Interviewer: What surface of the target does the binder cover?

Designer: A mostly helical patch on a bacterial HTH hxlR-type domain-containing protein, with aromatic side chains flanked by charged ones. The binder is a nanobody. Structures and binding changes alike are computed here, and none is measured.

Interviewer: The target sequence is: MFEHMSYEEFKHYAGQEESCCISSCMVMKTLQLLGGKWRLLVLYQLAKRPSYRFGELRRSIPNITNTMLTNTLRELEEAGLVHREQFNEIPPHVEYSITDMGKDLFPVFFEMARWGSRYFSES

The starting nanobody is: QVQLVESGGGLVQAGGSLRLSCAASGSISNFFIVGWYRQAPGKERELVAAIFIWIDVTYYADSVKGRFTISRDNAKNTVYLQMNSLKPEDTAVYYCAASKDFSPFGYWGQGTQVTVSS

Numbering runs sequentially along each chain, with no antibody scheme, and every replacement is in the binder. Take I55D/V57W, in CDR2. I55 rests against the target's A47, K103 and F106, and V57 against its K103 and P107. Is the predicted effect on affinity positive, negative or null?

Designer: Strongly negative. No reliable bound arrangement emerges. A charge in a greasy site or a bulky ring in a small one could each be responsible.

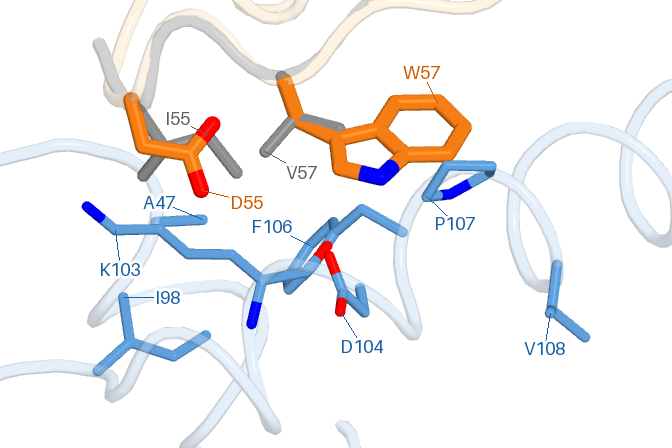
I55D/V57W laid onto the earlier design's pose near the target's A47, K103, F106 and P107, with old side chains gray, new ones orange and target residues blue. Dashes in these pictures mark polar contacts in a single prediction; the description keeps to bonds found in a majority of the models.

Interviewer: D101, in CDR3, lies against the target's Y44. If D101I were the only difference from the starting design, would predicted binding remain the same?

Designer: No, it would decrease. Isoleucine only grazes Y44, and contacts shift elsewhere, some gained and some lost. The branched side chain may reposition the loop.

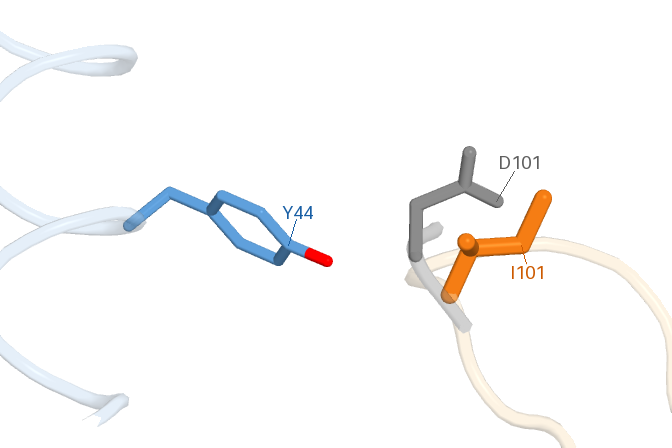
D101I beside the target's Y44.

Interviewer: In CDR2, F52 touches the target's F106 and F110. W54 touches its K48 and P50 and hydrogen-bonds to the K48 backbone, while I55 meets its A47, K103 and F106. Does binding get worse or better with F52W/W54Y/I55K?

Designer: Much worse, most likely, and the binder's placement becomes uncertain. Lysine beside the target's K103 could be unfavorable, but the three replacements can't be separated.

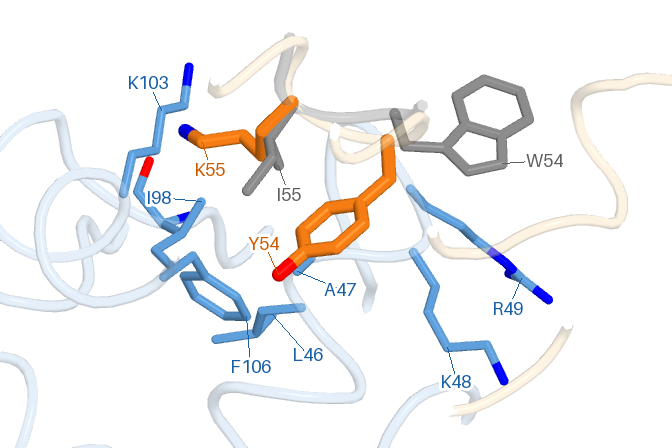
W54Y and I55K laid onto the earlier design's pose near the target's A47, K48, K103 and F106.

Interviewer: F52Y/T58F/D101F changes F52, on the target's F106 and F110, T58, which just brushes its P107, and D101, on its Y44. Would you label it gain, loss or neutral?

Designer: A large predicted loss, with no trustworthy complex to inspect. All three add bulk, so crowding is plausible.

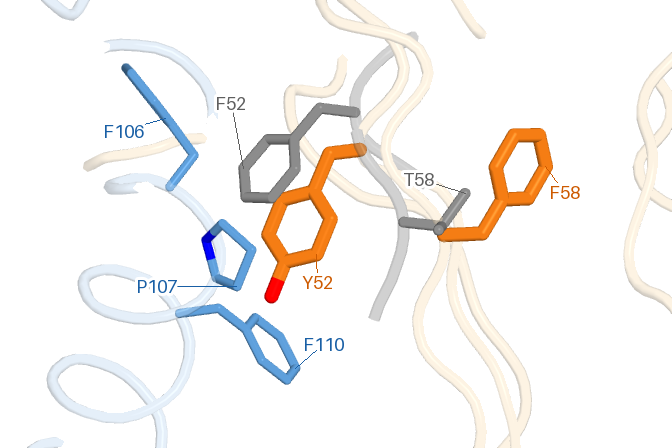
F52Y and T58F near the target's F106, P107 and F110.

Interviewer: V57 sits against the target's K103 and P107. Does V57D alone improve binding, or is it a liability?

Designer: It's a severe liability in the prediction, leaving no convincing binding mode. A nearby lysine might seem to invite an acid, but valine probably serves as a nonpolar partner for the proline ring and the lysine's hydrocarbon stem.

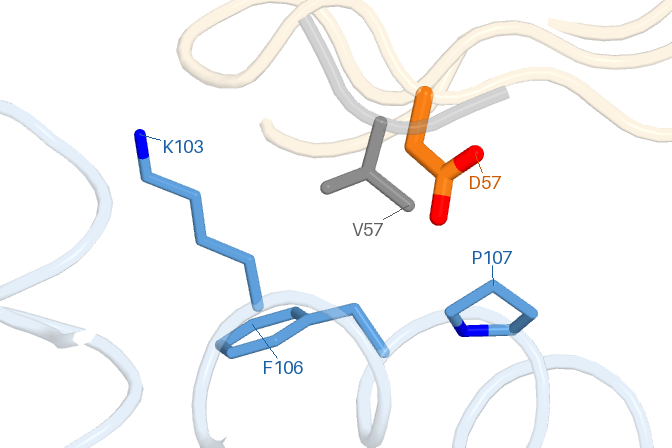
V57D near the target's K103, F106 and P107.

Interviewer: F52V/D101L alters the residue on the target's F106 and F110 and the one on its Y44. Is this mutant a stronger binder?

Designer: No, it's predicted to be far weaker, and its position on the target is unresolved. Valine may leave a gap where the ring was, though D101L could contribute.

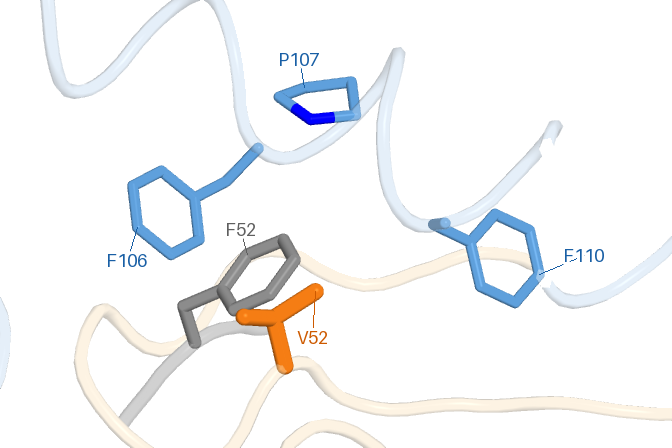
F52V near the target's F106, P107 and F110.

Interviewer: The binder's G106, in CDR3, has no lasting contact with the target. What is the predicted effect of G106A on affinity?

Designer: Essentially null. Alanine makes no lasting contact either, so there seems to be room for a methyl group but nothing for it to grip. Glycine stays.

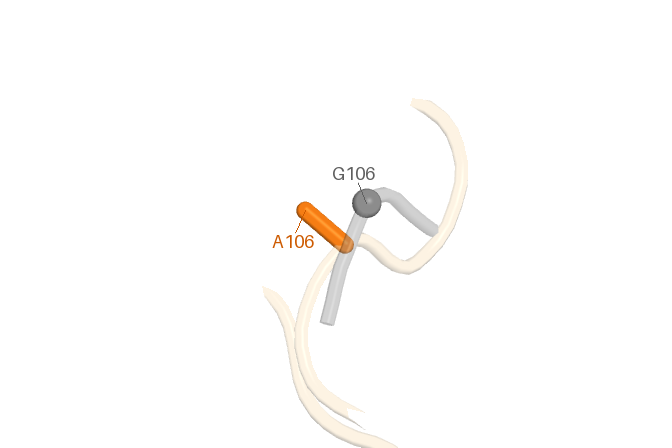
G106A, with no target residue close enough to draw.

Interviewer: Y59, in CDR2, lies against the target's F110 and E111 and hydrogen-bonds to its E111 and R114. With only Y59T, would predicted binding remain the same?

Designer: Yes, about the same. Threonine loses both hydrogen bonds but touches the target's P107 and F110. Those bonds may be worth little in competition with water, or the new packing may compensate. The starting design remains the best design so far.

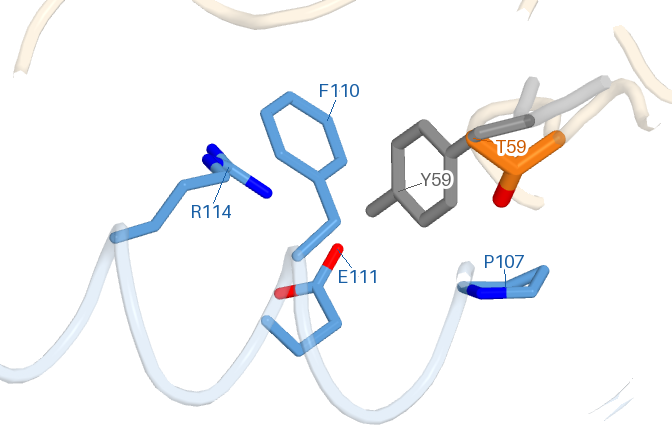
Y59T near the target's P107, F110, E111 and R114.

Interviewer: Consider W54Q/F102L/S103G. W54 meets the target's K48 and P50, with a hydrogen bond to the K48 backbone. In CDR3, F102 reaches the target's Y44, F106, F109, F110 and A113, while S103 makes no steady contact. Worse or better?

Designer: Better, most likely, and all three are carried forward. Q54 lies along the target's K48 and R49 without the hydrogen bond, L102 keeps only Y44 and F110, and G103 stays out of contact. The contacts don't explain the gain. A polar residue at 54 or a more flexible CDR3 might help, but neither is isolated.

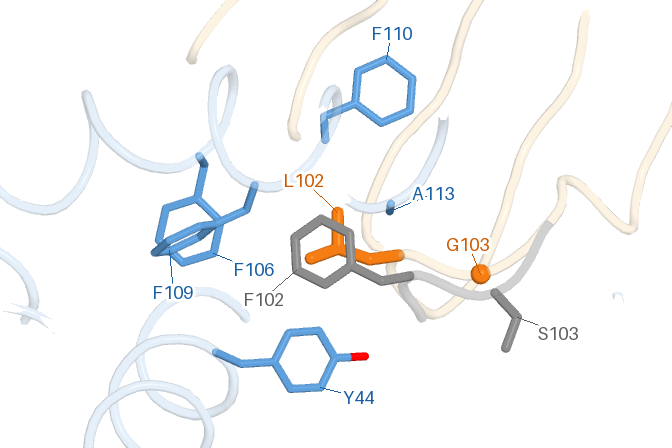
F102L and S103G near the target's Y44, F106, F109, F110 and A113.

Interviewer: On that design, F32 in CDR1 touches the target's Y44, A47, K48 and F106. L102 touches its Y44 and F110, and F105 in CDR3 its F110. Is F32I/L102F/F105L a gain, a loss or neutral?

Designer: A predicted loss. I32 retains only the target's K48, L105 has no steady contact, and F102 meets Y44 and F106. Removing two rings may cost more than restoring one returns.

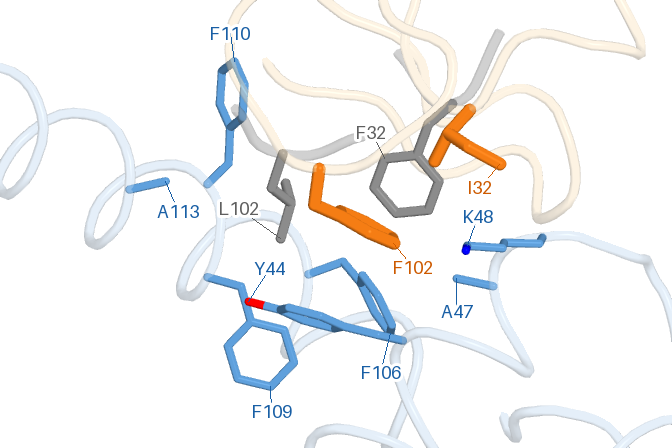
L102F and F32I near the target's Y44, K48, F106 and F110.

Interviewer: F52 now contacts the target's F106, P107 and F110, V57 its K103 and P107, and L102 its Y44 and F110. Is F52V/V57P/L102W an improvement or a liability?

Designer: A major predicted liability. V52 loses the target's P107, P57 trades P107 for F106, and W102 touches Y44, F106 and F109 but not F110. The binder's L47 and F105 also leave F110. That loosening may matter, though no single replacement can be blamed.

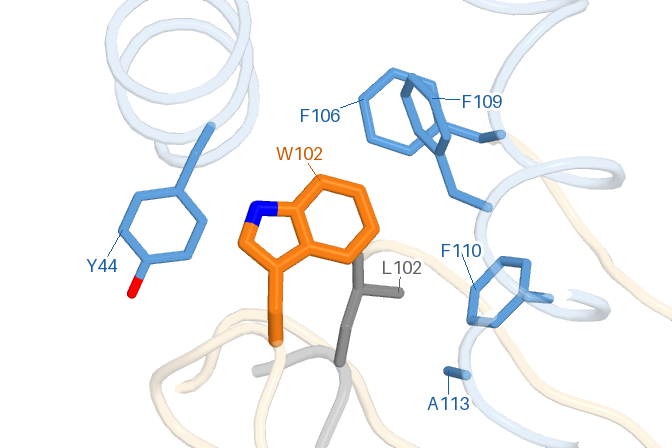
L102W near the target's Y44, F106, F109, F110 and A113.

Interviewer: Q54 lies along the target's K48 and R49, and L102 against its Y44 and F110. Is the Q54N/L102F mutant a stronger binder?

Designer: Yes, it's predicted to be stronger, and it becomes the best design so far. N54 keeps both neighbors and regains the hydrogen bond to the K48 backbone. F102 again spans the target's Y44, F106, F109, F110 and A113. The shorter amide and the broader ring both appear to fit, and either could account for the gain.

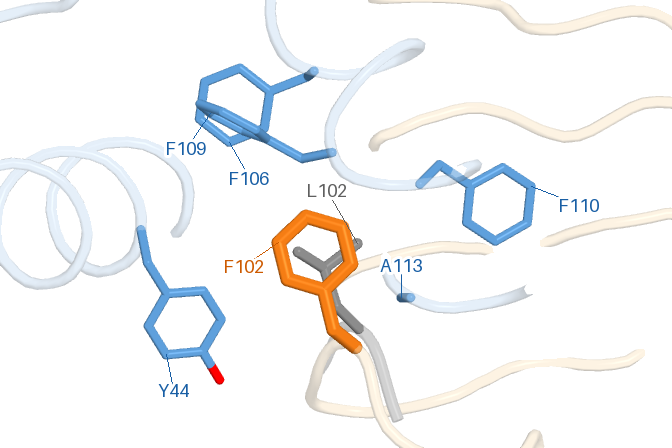
L102F near the target's Y44, F106, F109, F110 and A113.

Interviewer: F52 rests on the target's F106 and F110. Is the predicted effect of F52N positive, negative or null?

Designer: Strongly negative. Asparagine scarcely reaches F106. The binder's A50 loses the target's F110, and Y59 gains F106 but gives up E111, hydrogen bond included. A small polar group probably can't cover this aromatic surface or support the neighboring contacts.

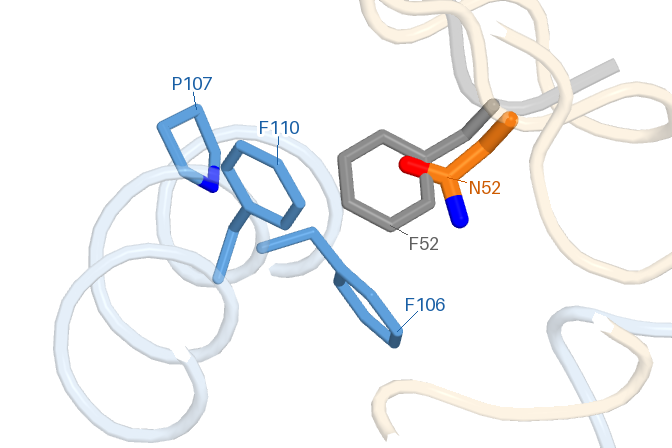
F52N near the target's F106, P107 and F110.

Interviewer: In CDR2, A50 touches the target's F110, N54 meets its K48 and R49 and bonds to the K48 backbone, and T58 grazes its P107. With A50N/N54P/T58A, would predicted binding stay the same?

Designer: No, it would fall sharply. N50 still touches F110 and A58 still grazes P107, but P54 keeps only a contact with K48. Proline can't donate a hydrogen bond, and an amide may sit poorly against F110, so there are several possible causes.

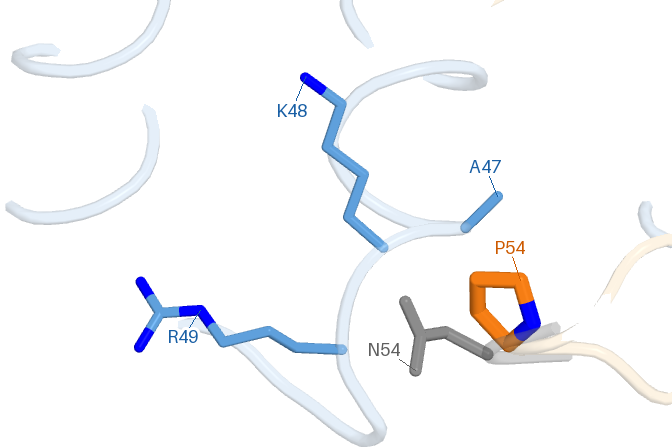
N54P near the target's A47, K48 and R49.

Interviewer: What about N54D alone, at that same residue beside the target's K48 and R49, bonded to the K48 backbone? Worse or better?

Designer: Worse, most likely. Aspartate touches K48 but loses R49 and the hydrogen bond. It has nearly the shape of asparagine without the side-chain donor, which suggests that donating to the backbone is worth more here than a charge opposite to the neighbors'.

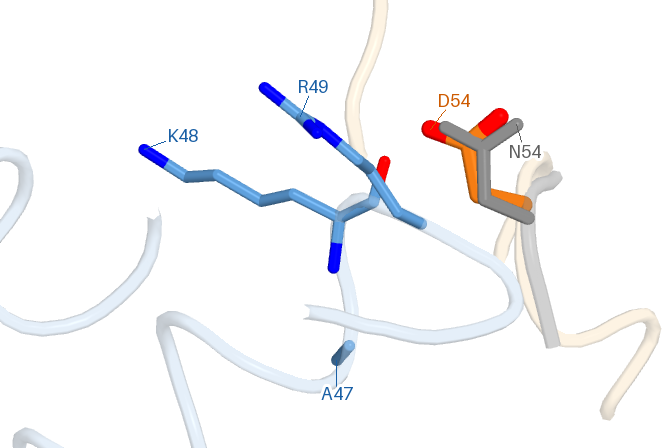
N54D near the target's A47, K48 and R49.

Interviewer: T58 makes only glancing contact with the target's P107. How would you label T58P?

Designer: A predicted gain, and it is carried forward. Proline also only skims P107, so contacts don't explain it. Its ring may steady the backbone between the binder's V57 and Y59.

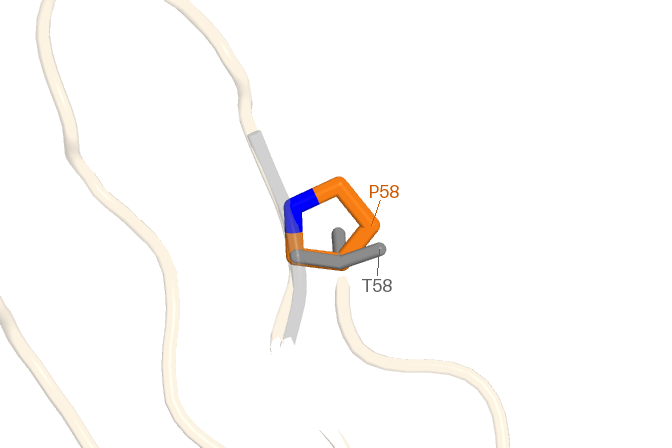
T58P, with no target residue close enough to draw.

Interviewer: A50 touches the target's F110, N54 holds its K48 and R49 with the backbone hydrogen bond, and F102 spans its Y44, F106, F109, F110 and A113. Does A50Q/N54Q/F102L help or hurt?

Designer: It's predicted to hurt badly. Q50 still touches F110, Q54 lacks the hydrogen bond, and L102 keeps just Y44 and F110. The binder's F52 trades F110 for P107, while its L47 and Y59 lose their hold on the target's R114. This undoes an earlier favorable pair, and glutamine at 50 may add crowding.

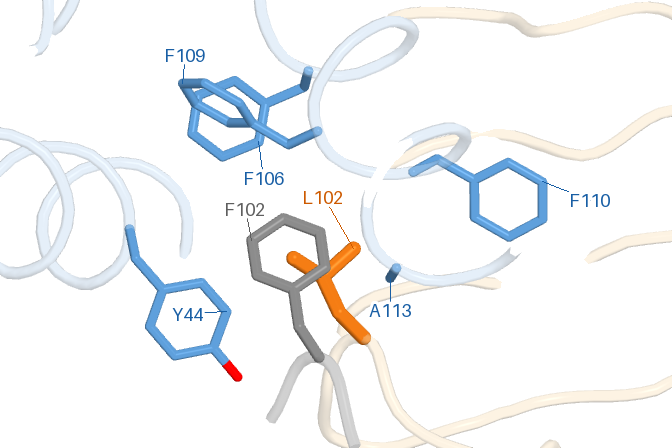
F102L near the target's Y44, F106, F109, F110 and A113.

Interviewer: Which design is best overall?

Designer: The one carrying W54N/T58P/S103G. It is predicted to bind far better than the start, with a confidently modelled interface. Its sequence is: QVQLVESGGGLVQAGGSLRLSCAASGSISNFFIVGWYRQAPGKERELVAAIFINIDVPYYADSVKGRFTISRDNAKNTVYLQMNSLKPEDTAVYYCAASKDFGPFGYWGQGTQVTVSS

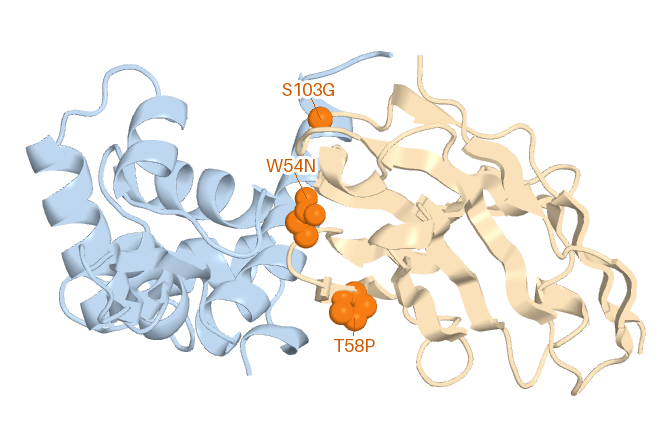
The whole final complex, with the target pale blue, the binder pale orange and side chains that differ from the start as orange spheres.

Interviewer: What does this target want from a binder?

Designer: The predictions favor nonpolar cover for the target's Y44, F106 and F110. Phenylalanines at binder positions 32, 52, 102 and 105 supply it, helped by I33, L47, A50 and I55. The evidence is clearest at 52, while leucine at 102 appears in one improved mutant. Position 57 seems to need a compact nonpolar side chain against the target's K103 and P107.

At the edge, they favor asparagine at 54, bonded to the target's K48 backbone, and proline at 58. Glycine at 103 comes along without a separate test, and the hydrogen bonds from 59 appear dispensable.

They disfavor a small polar residue at 52, isoleucine at 101, and aspartate at 54 or 57, despite the target's nearby lysines. Larger polar residues at 50 and charges at 55 also look risky, though they appear only alongside other replacements.